The target is HupG, a hydrogenase expression/formation protein from Alphaproteobacteria. The site is a mostly helical surface that mixes hydrophobic side chains with charged and polar ones, and the binder is a 125-residue nanobody.

Target sequence: MPSALVRALNERAHLPVVDETNIDAFLAPAAGEPDNAVLFFTGDPAQRPEADDVAVVLPELMQVFRGRLRGAVVRRATEDKLKARFNVVVMPSLVVTRRDQPVGVLGKIRDWSEYVEKISAWLSPDVPVMVSSGGPKVEITHAGKEIAR

Starting nanobody: QVQLVETGGGLVQAGGSLRLSCAASGRTISDYRVAWFRQAPGTEREFVALIYTLGFTRYADSVKGRFVISRDNDKNMAYLQMNSLKSEDTAIYYCGAGTSLRHLLSVGPEAFDYWGQGTQVTVSS

In silico complex, binder last:
Amino acid sequence: MPSALVRALNERAHLPVVDETNIDAFLAPAAGEPDNAVLFFTGDPAQRPEADDVAVVLPELMQVFRGRLRGAVVRRATEDKLKARFNVVVMPSLVVTRRDQPVGVLGKIRDWSEYVEKISAWLSPDVPVMVSSGGPKVEITHAGKEIAR
Amino acid sequence: QVQLVETGGGLVQAGGSLRLSCAASGRTISDYRVAWFRQAPGTEREFVALIYTLGFTRYADSVKGRFVISRDNDKNMAYLQMNSLKSEDTAIYYCGAGTSLRHLLSVGPEAFDYWGQGTQVTVSS
Repeated sequence: MPSALVRALNERAHLPVVDETNIDAFLAPAAGEPDNAVLFFTGDPAQRPEADDVAVVLPELMQVFRGRLRGAVVRRATEDKLKARFNVVVMPSLVVTRRDQPVGVLGKIRDWSEYVEKISAWLSPDVPVMVSSGGPKVEITHAGKEIAR
Repeated sequence: QVQLVETGGGLVQAGGSLRLSCAASGRTISDYRVAWFRQAPGTEREFVALIYTLGFTRYADSVKGRFVISRDNDKNMAYLQMNSLKSEDTAIYYCGAGTSLRHLLSVGPEAFDYWGQGTQVTVSS
């Protein structure tokens, strides 16, 4: 059964729910859709109460970034299958992507200003994608998050 | 500038129920987080319940499972259904509204910019 949190985000905030079978279709933008998306890895809300706080924040972020960012909730049962691909170490997390590649991860609950600042920066087309922990051949060009193109 | 008016307060026996209403005017309530606070004499305003614009809710531990906050954006209303009332629920209940994203997760009164005049709830044993 999906959690009350996942149901509310899907039913009330109209965010699609993604799993390993449909996430690549979601991440591939249709004509006119932005390249960037945000994926919400919720964790178990009973064991990770800050997941509810991120659930409150996410729809407001979708409003701030309207037209620049598409959002989805990762189906809880499949989070473990997908977390390595998107460099998720802790849950809850928001992952910002460009197409199917992660460009940044915000783990746990953060201040509102940090969400806006980091996501705004990651929406730049010049931001390098992150090294996938599940990808064996990714070019790494510096310390920290920057990767040469 | 939203104006808020609370109604529905009164005297009720312990174990009883009341439904408070918060009527908004001047602006649509749909743009606002709405909260109920309460204040007994000689105390600070105490958070009771909060409903976000998309319907997510939060409750103070002291009322969780007994009180239900809701909103009806079409009628420009918010509500507090109070069940299983106790004498310690006696207070003036205030409806507050806010839009600040910097206070999005706060349950303090500073997160809310507009307030009604309050409605008295008295629970007798």

Residues are numbered sequentially along each chain, without an antibody numbering scheme. All structures and changes in binding described here come from computer prediction, not from experiment.

## Design 1: L101I

What does L101I, in the nanobody's CDR3, do to the starting design? It ranks far lower. Leu101 lies against the target's Glu60 and Trp112, whereas with isoleucine no reliable complex is predicted. The two are equal in size, so branching nearer the backbone may be the difficulty.

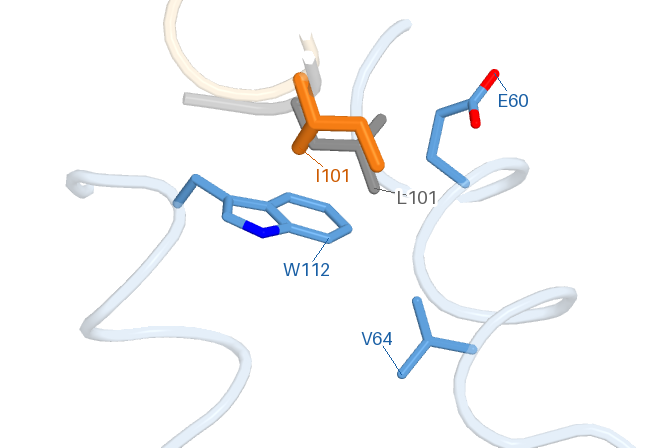
L101I beside the target's Glu60, Val64 and Trp112, with the old side chain gray, the new one orange and target residues blue. Dashes in these pictures mark polar contacts in a single prediction; only those that persist from model to model count as bonds in the text.

## Design 2: F56V/L101F

How does F56V/L101F, spanning CDR2 and CDR3, compare with the start? The pair is computed to be highly unfavorable. It shrinks the side chain touching the target's Ala8 and Leu9 and enlarges the one beside Glu60 and Trp112. The docking becomes uncertain, and either replacement could be responsible.

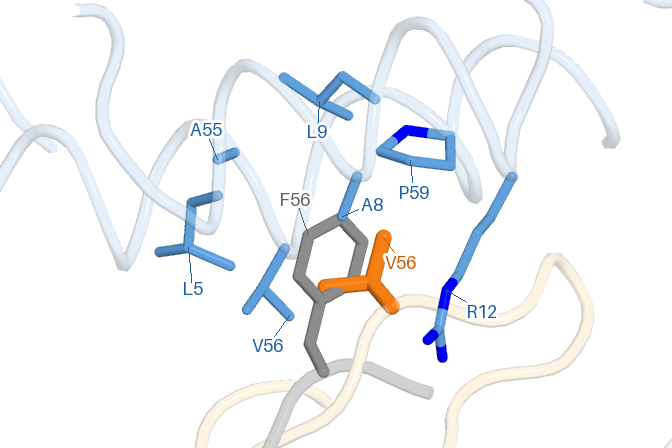
F56V near the target's Leu5, Ala8, Leu9, Ala55, Val56 and Pro59.

## Design 3: L101W

What happens with L101W? Binding is predicted to be severely impaired, leaving no trustworthy pose. A rigid double ring may not fit where leucine meets the target's Glu60 and Trp112.

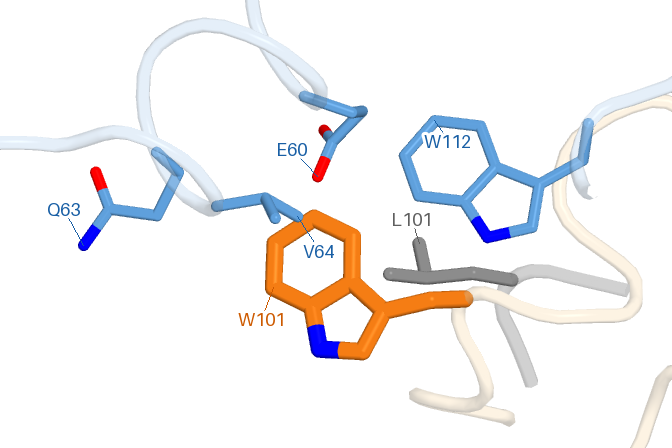
L101W with the target's Glu60, Gln63, Val64 and Trp112.

## Design 4: L54H/S106N

How does L54H/S106N, in CDR2 and CDR3, fare? It ranks above the start and becomes the best design so far. Leu54 rests on the target's Ala13 and Pro59, while His54 contacts Pro59 and Glu60 and hydrogen-bonds to the backbone of Val56. The binder's Phe56 also picks up the target's Ala55. Neither serine nor asparagine at 106 touches HupG consistently, but with both replacements made together, the credit cannot be assigned.

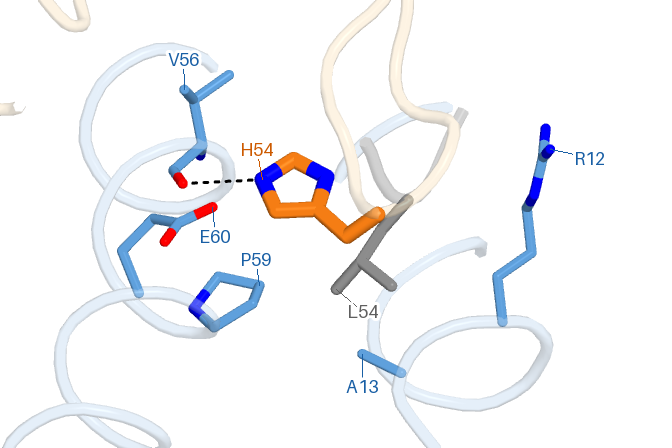
L54H among the target's Arg12, Ala13, Val56, Pro59 and Glu60.

## Design 5: H54E

What follows from adding H54E to design 4? The replacement is computed to be strongly unfavorable, and no convincing complex forms. Glutamate cannot ordinarily donate a hydrogen bond to the target's Val56 backbone as histidine can, and its negative charge probably repels the neighboring Glu60.

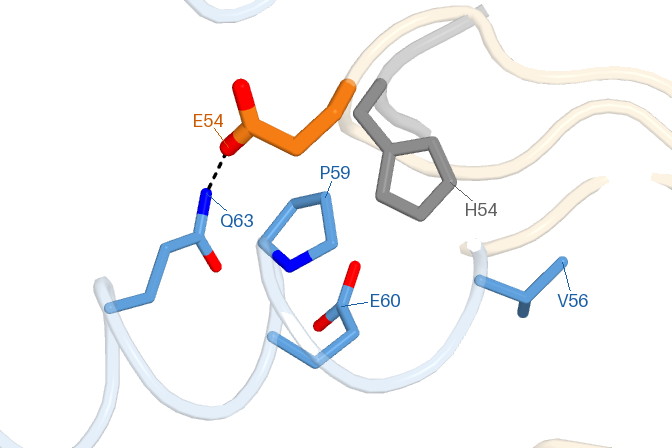
H54E near the target's Val56, Pro59, Glu60 and Gln63.

## Design 6: L105Y

Where does L105Y, in CDR3, rank? It falls far below design 4. Leu105 nestles among the target's Asp53, Val56, Val57 and Ile109. Tyrosine yields no dependable pose, perhaps because its long, flat side chain is the wrong shape for this largely aliphatic patch.

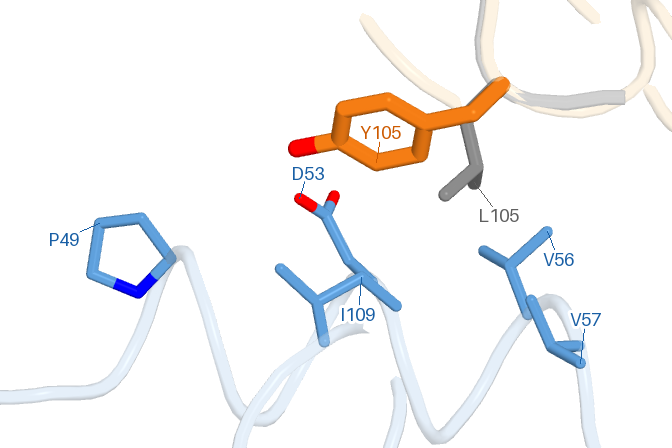
L105Y laid onto the earlier design's pose, with the target's Pro49, Asp53, Val56, Val57 and Ile109.

## Design 7: L101Y

How does design 4 respond to L101Y? Predicted binding is greatly impaired, and the nanobody's placement becomes unreliable. Tyrosine could in principle stack on the target's Trp112 or hydrogen-bond to Glu60, but as with tryptophan, its ring seems hard to accommodate.

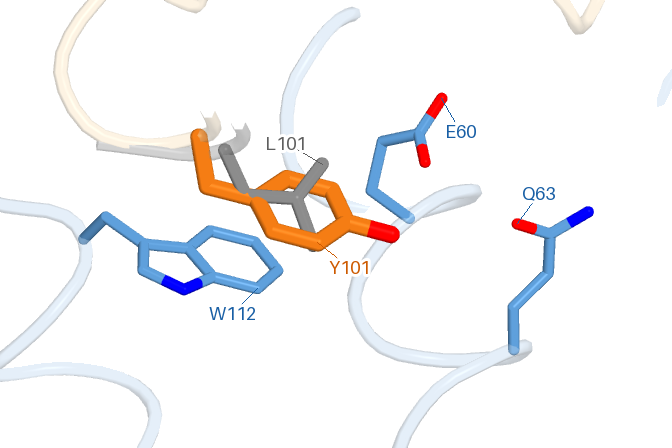
L101Y beside the target's Glu60, Gln63 and Trp112.

## Design 8: F56I

What is the effect of F56I in CDR2? The design ranks lower than design 4. There, the binder's Phe56 spreads across the target's Leu5, Ala8, Leu9, Ala55, Val56 and Pro59. Isoleucine retains only Leu9 and Val56, suggesting that this patch needs breadth as well as hydrophobicity.

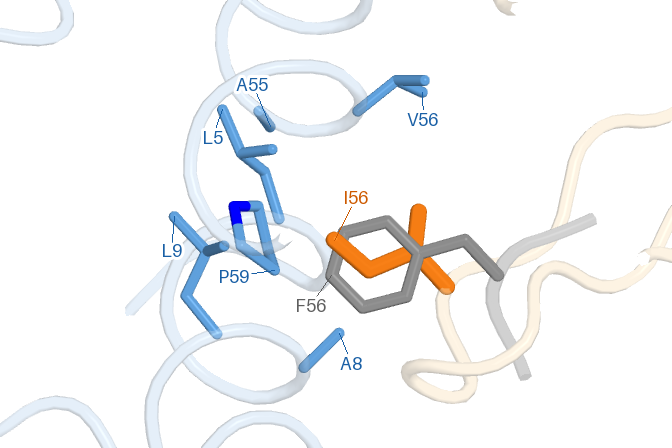
F56I against the target's Leu5, Ala8, Leu9, Ala55, Val56 and Pro59.

## Design 9: T57S

What does T57S, which removes one methyl group from CDR2, do? It is computed to be very unfavorable relative to design 4. Threonine only grazes the target's Leu5, and serine only brushes Arg12, so the contacts do not explain the drop. Threonine may help hold the loop's shape.

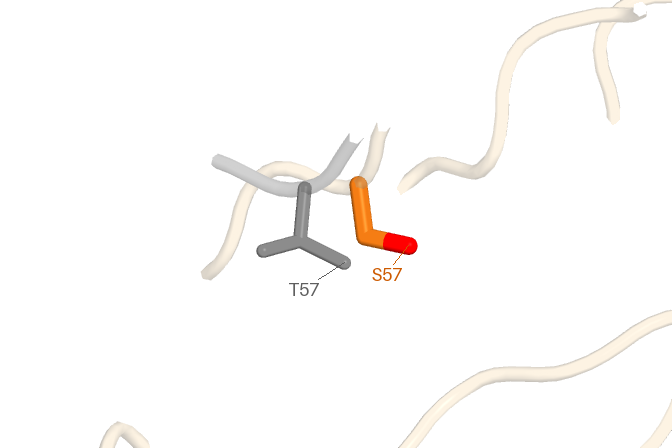
T57S, with no target residue close enough to be drawn.

## Design 10: Y52G

How does Y52G, also in CDR2, compare with design 4? It ranks much lower, with no well-defined docking. Tyr52 leans on the target's Val56. Glycine removes that side chain and frees the backbone, so lost packing and a looser loop could both contribute.

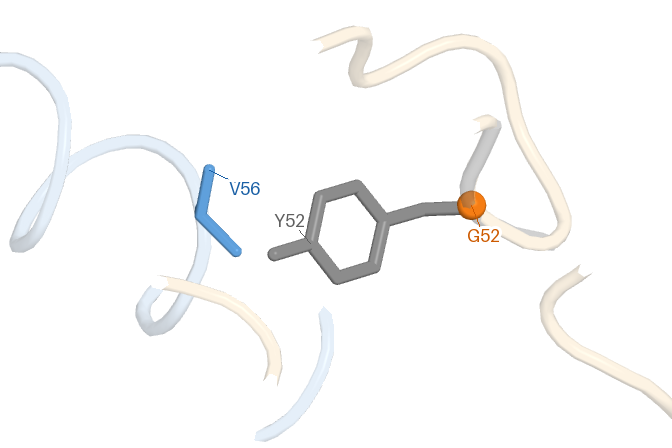
Y52G laid onto the earlier design's pose, next to the target's Val56.

## Design 11: L101R

What does L101R do to design 4? It is predicted to improve binding, giving a new best design so far. Leucine offers only packing against the target's Glu60 and Trp112. Arginine keeps Trp112, adds Val64, forms a salt bridge with Glu60 and hydrogen-bonds to Gln63, although the binder's Leu104 loses touch with the target's Val56. A slender, flexible chain with a positive tip apparently serves both the hydrophobic and polar parts of this spot.

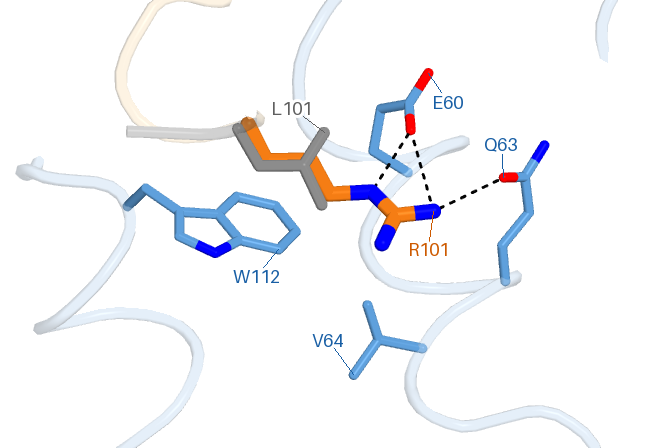
L101R with the target's Glu60, Gln63, Val64 and Trp112.

## Design 12: L105N

How does L105N fare in design 11? It is computed to be highly unfavorable. Asparagine stays against the target's Asp53 and hydrogen-bonds to its backbone, but gives up leucine's contacts with Val56 and Ile109. The binder's Phe56 gains contact with the target's Leu5 and Pro59, yet these additions seem poor compensation for the lost hydrophobic packing.

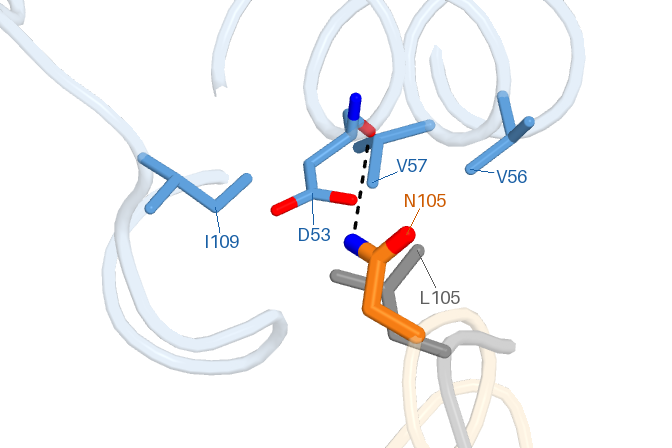
L105N among the target's Asp53, Val56, Val57 and Ile109.

## Design 13: H54L

What happens when H54L restores the original residue in design 11? The result ranks higher and becomes the best design so far, keeping Arg101 and Asn106. Leucine trades histidine's contacts with the target's Val56 and Glu60, including the backbone hydrogen bond, for Arg12 and Ala13, while retaining Pro59. The binder's Thr53 loses its hydrogen bond to Glu60, and its Phe56 leaves Arg12 and Ala55.

Hydrophobic fit may outweigh those bonds. This also cautions against crediting histidine for design 4, although the arrival of Arg101 could have changed what suits position 54.

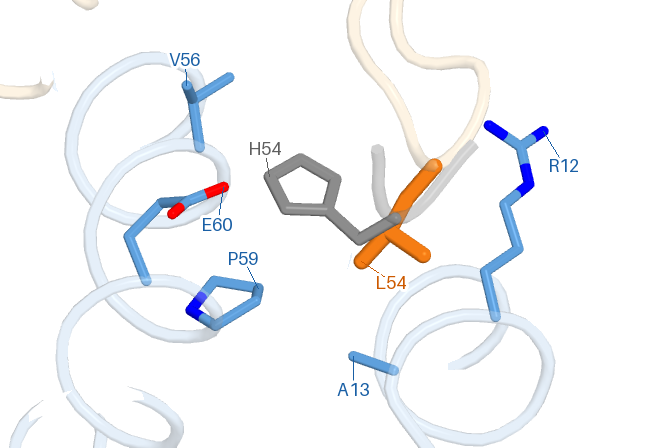
H54L near the target's Arg12, Ala13, Val56, Pro59 and Glu60.

## Design 14: R101F/L105R

How does R101F/L105R compare with design 13? It is predicted to impair binding severely, and no credible pose remains. Phenylalanine cannot reproduce arginine's bonds to the target's Glu60 and Gln63, while Arg105 brings a charge toward Val56, Val57 and Ile109, albeit with Asp53 nearby. Either could be costly, and their effects cannot be separated.

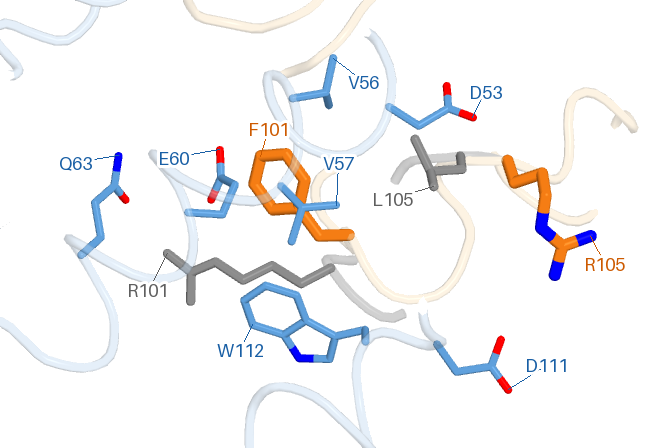
R101F/L105R laid onto the earlier design's pose, with the target's Asp53, Val56, Val57, Glu60, Gln63, Asp111 and Trp112.

## Design 15: L54S

Where does L54S rank? It comes in below design 13. Serine keeps the target's Pro59 but not Arg12 or Ala13. The binder's Thr53 regains its hydrogen bond to Glu60 and its Phe56 returns to Ala55, but leucine's wider coverage appears to matter more.

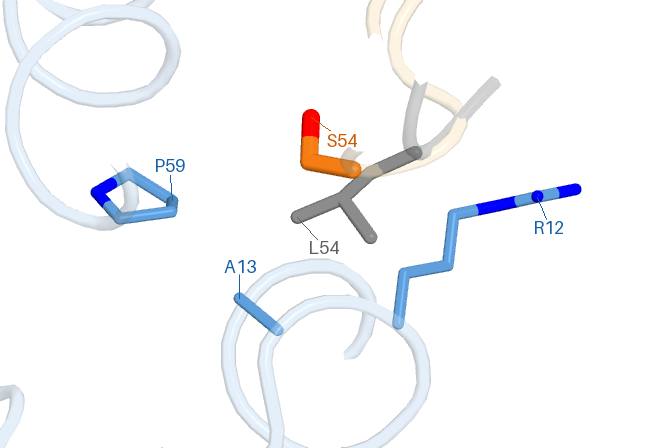
L54S beside the target's Arg12, Ala13 and Pro59.

## Design 16: G55Y

What does G55Y, in CDR2, do to design 13? The replacement is computed to be strongly unfavorable. Glycine scarcely meets the target's Arg12, whereas tyrosine lies against it. The binder's Arg101 and Leu104 gain packing on the target's Glu60 and Val56, respectively, but Leu54 loses Ala13. Added contacts thus guarantee nothing, and the loop may need a backbone turn that glycine makes most easily.

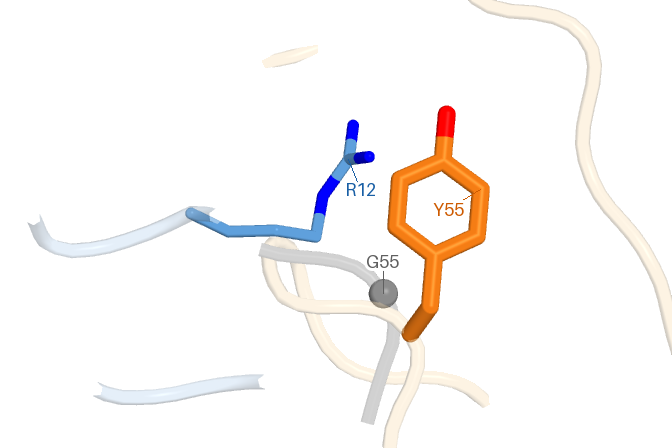
G55Y next to the target's Arg12.

## The resulting nanobody

Design 13 is the best overall. It differs from the start by L101R/S106N, ranks far above it and has a confidently predicted interface.

Final sequence: QVQLVETGGGLVQAGGSLRLSCAASGRTISDYRVAWFRQAPGTEREFVALIYTLGFTRYADSVKGRFVISRDNDKNMAYLQMNSLKSEDTAIYYCGAGTSRRHLLNVGPEAFDYWGQGTQVTVSS

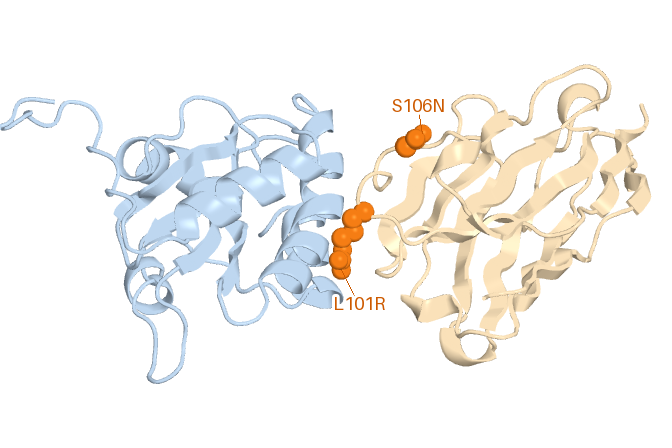
The final complex, with the target pale blue, the binder pale orange and side chains that differ from the start as orange spheres.

## What HupG asks of a binder

In CDR3, the predictions favor arginine at 101, reaching the target's Glu60, Gln63, Val64 and Trp112, and leucine at 105, covering Asp53, Val56, Val57 and Ile109. The binder's Leu104 adds packing on Val57, Glu60 and Trp112, though it is never varied. Asn106 is carried along without a separate test.

In CDR2, they favor Tyr52 against the target's Val56, Leu54 against Arg12, Ala13 and Pro59, and the broad ring of Phe56 over Ala8 and Val56. Gly55 and Thr57 are worth keeping despite minimal contact. The binder's Arg58, also unvaried, forms a salt bridge with the target's Asp53 and a hydrogen bond to the backbone of Asp52.

The predictions argue against isoleucine or aromatic rings at binder position 101, tyrosine or asparagine at 105, glutamate or serine at 54, bulk at 55, and smaller side chains at 52, 56 and 57.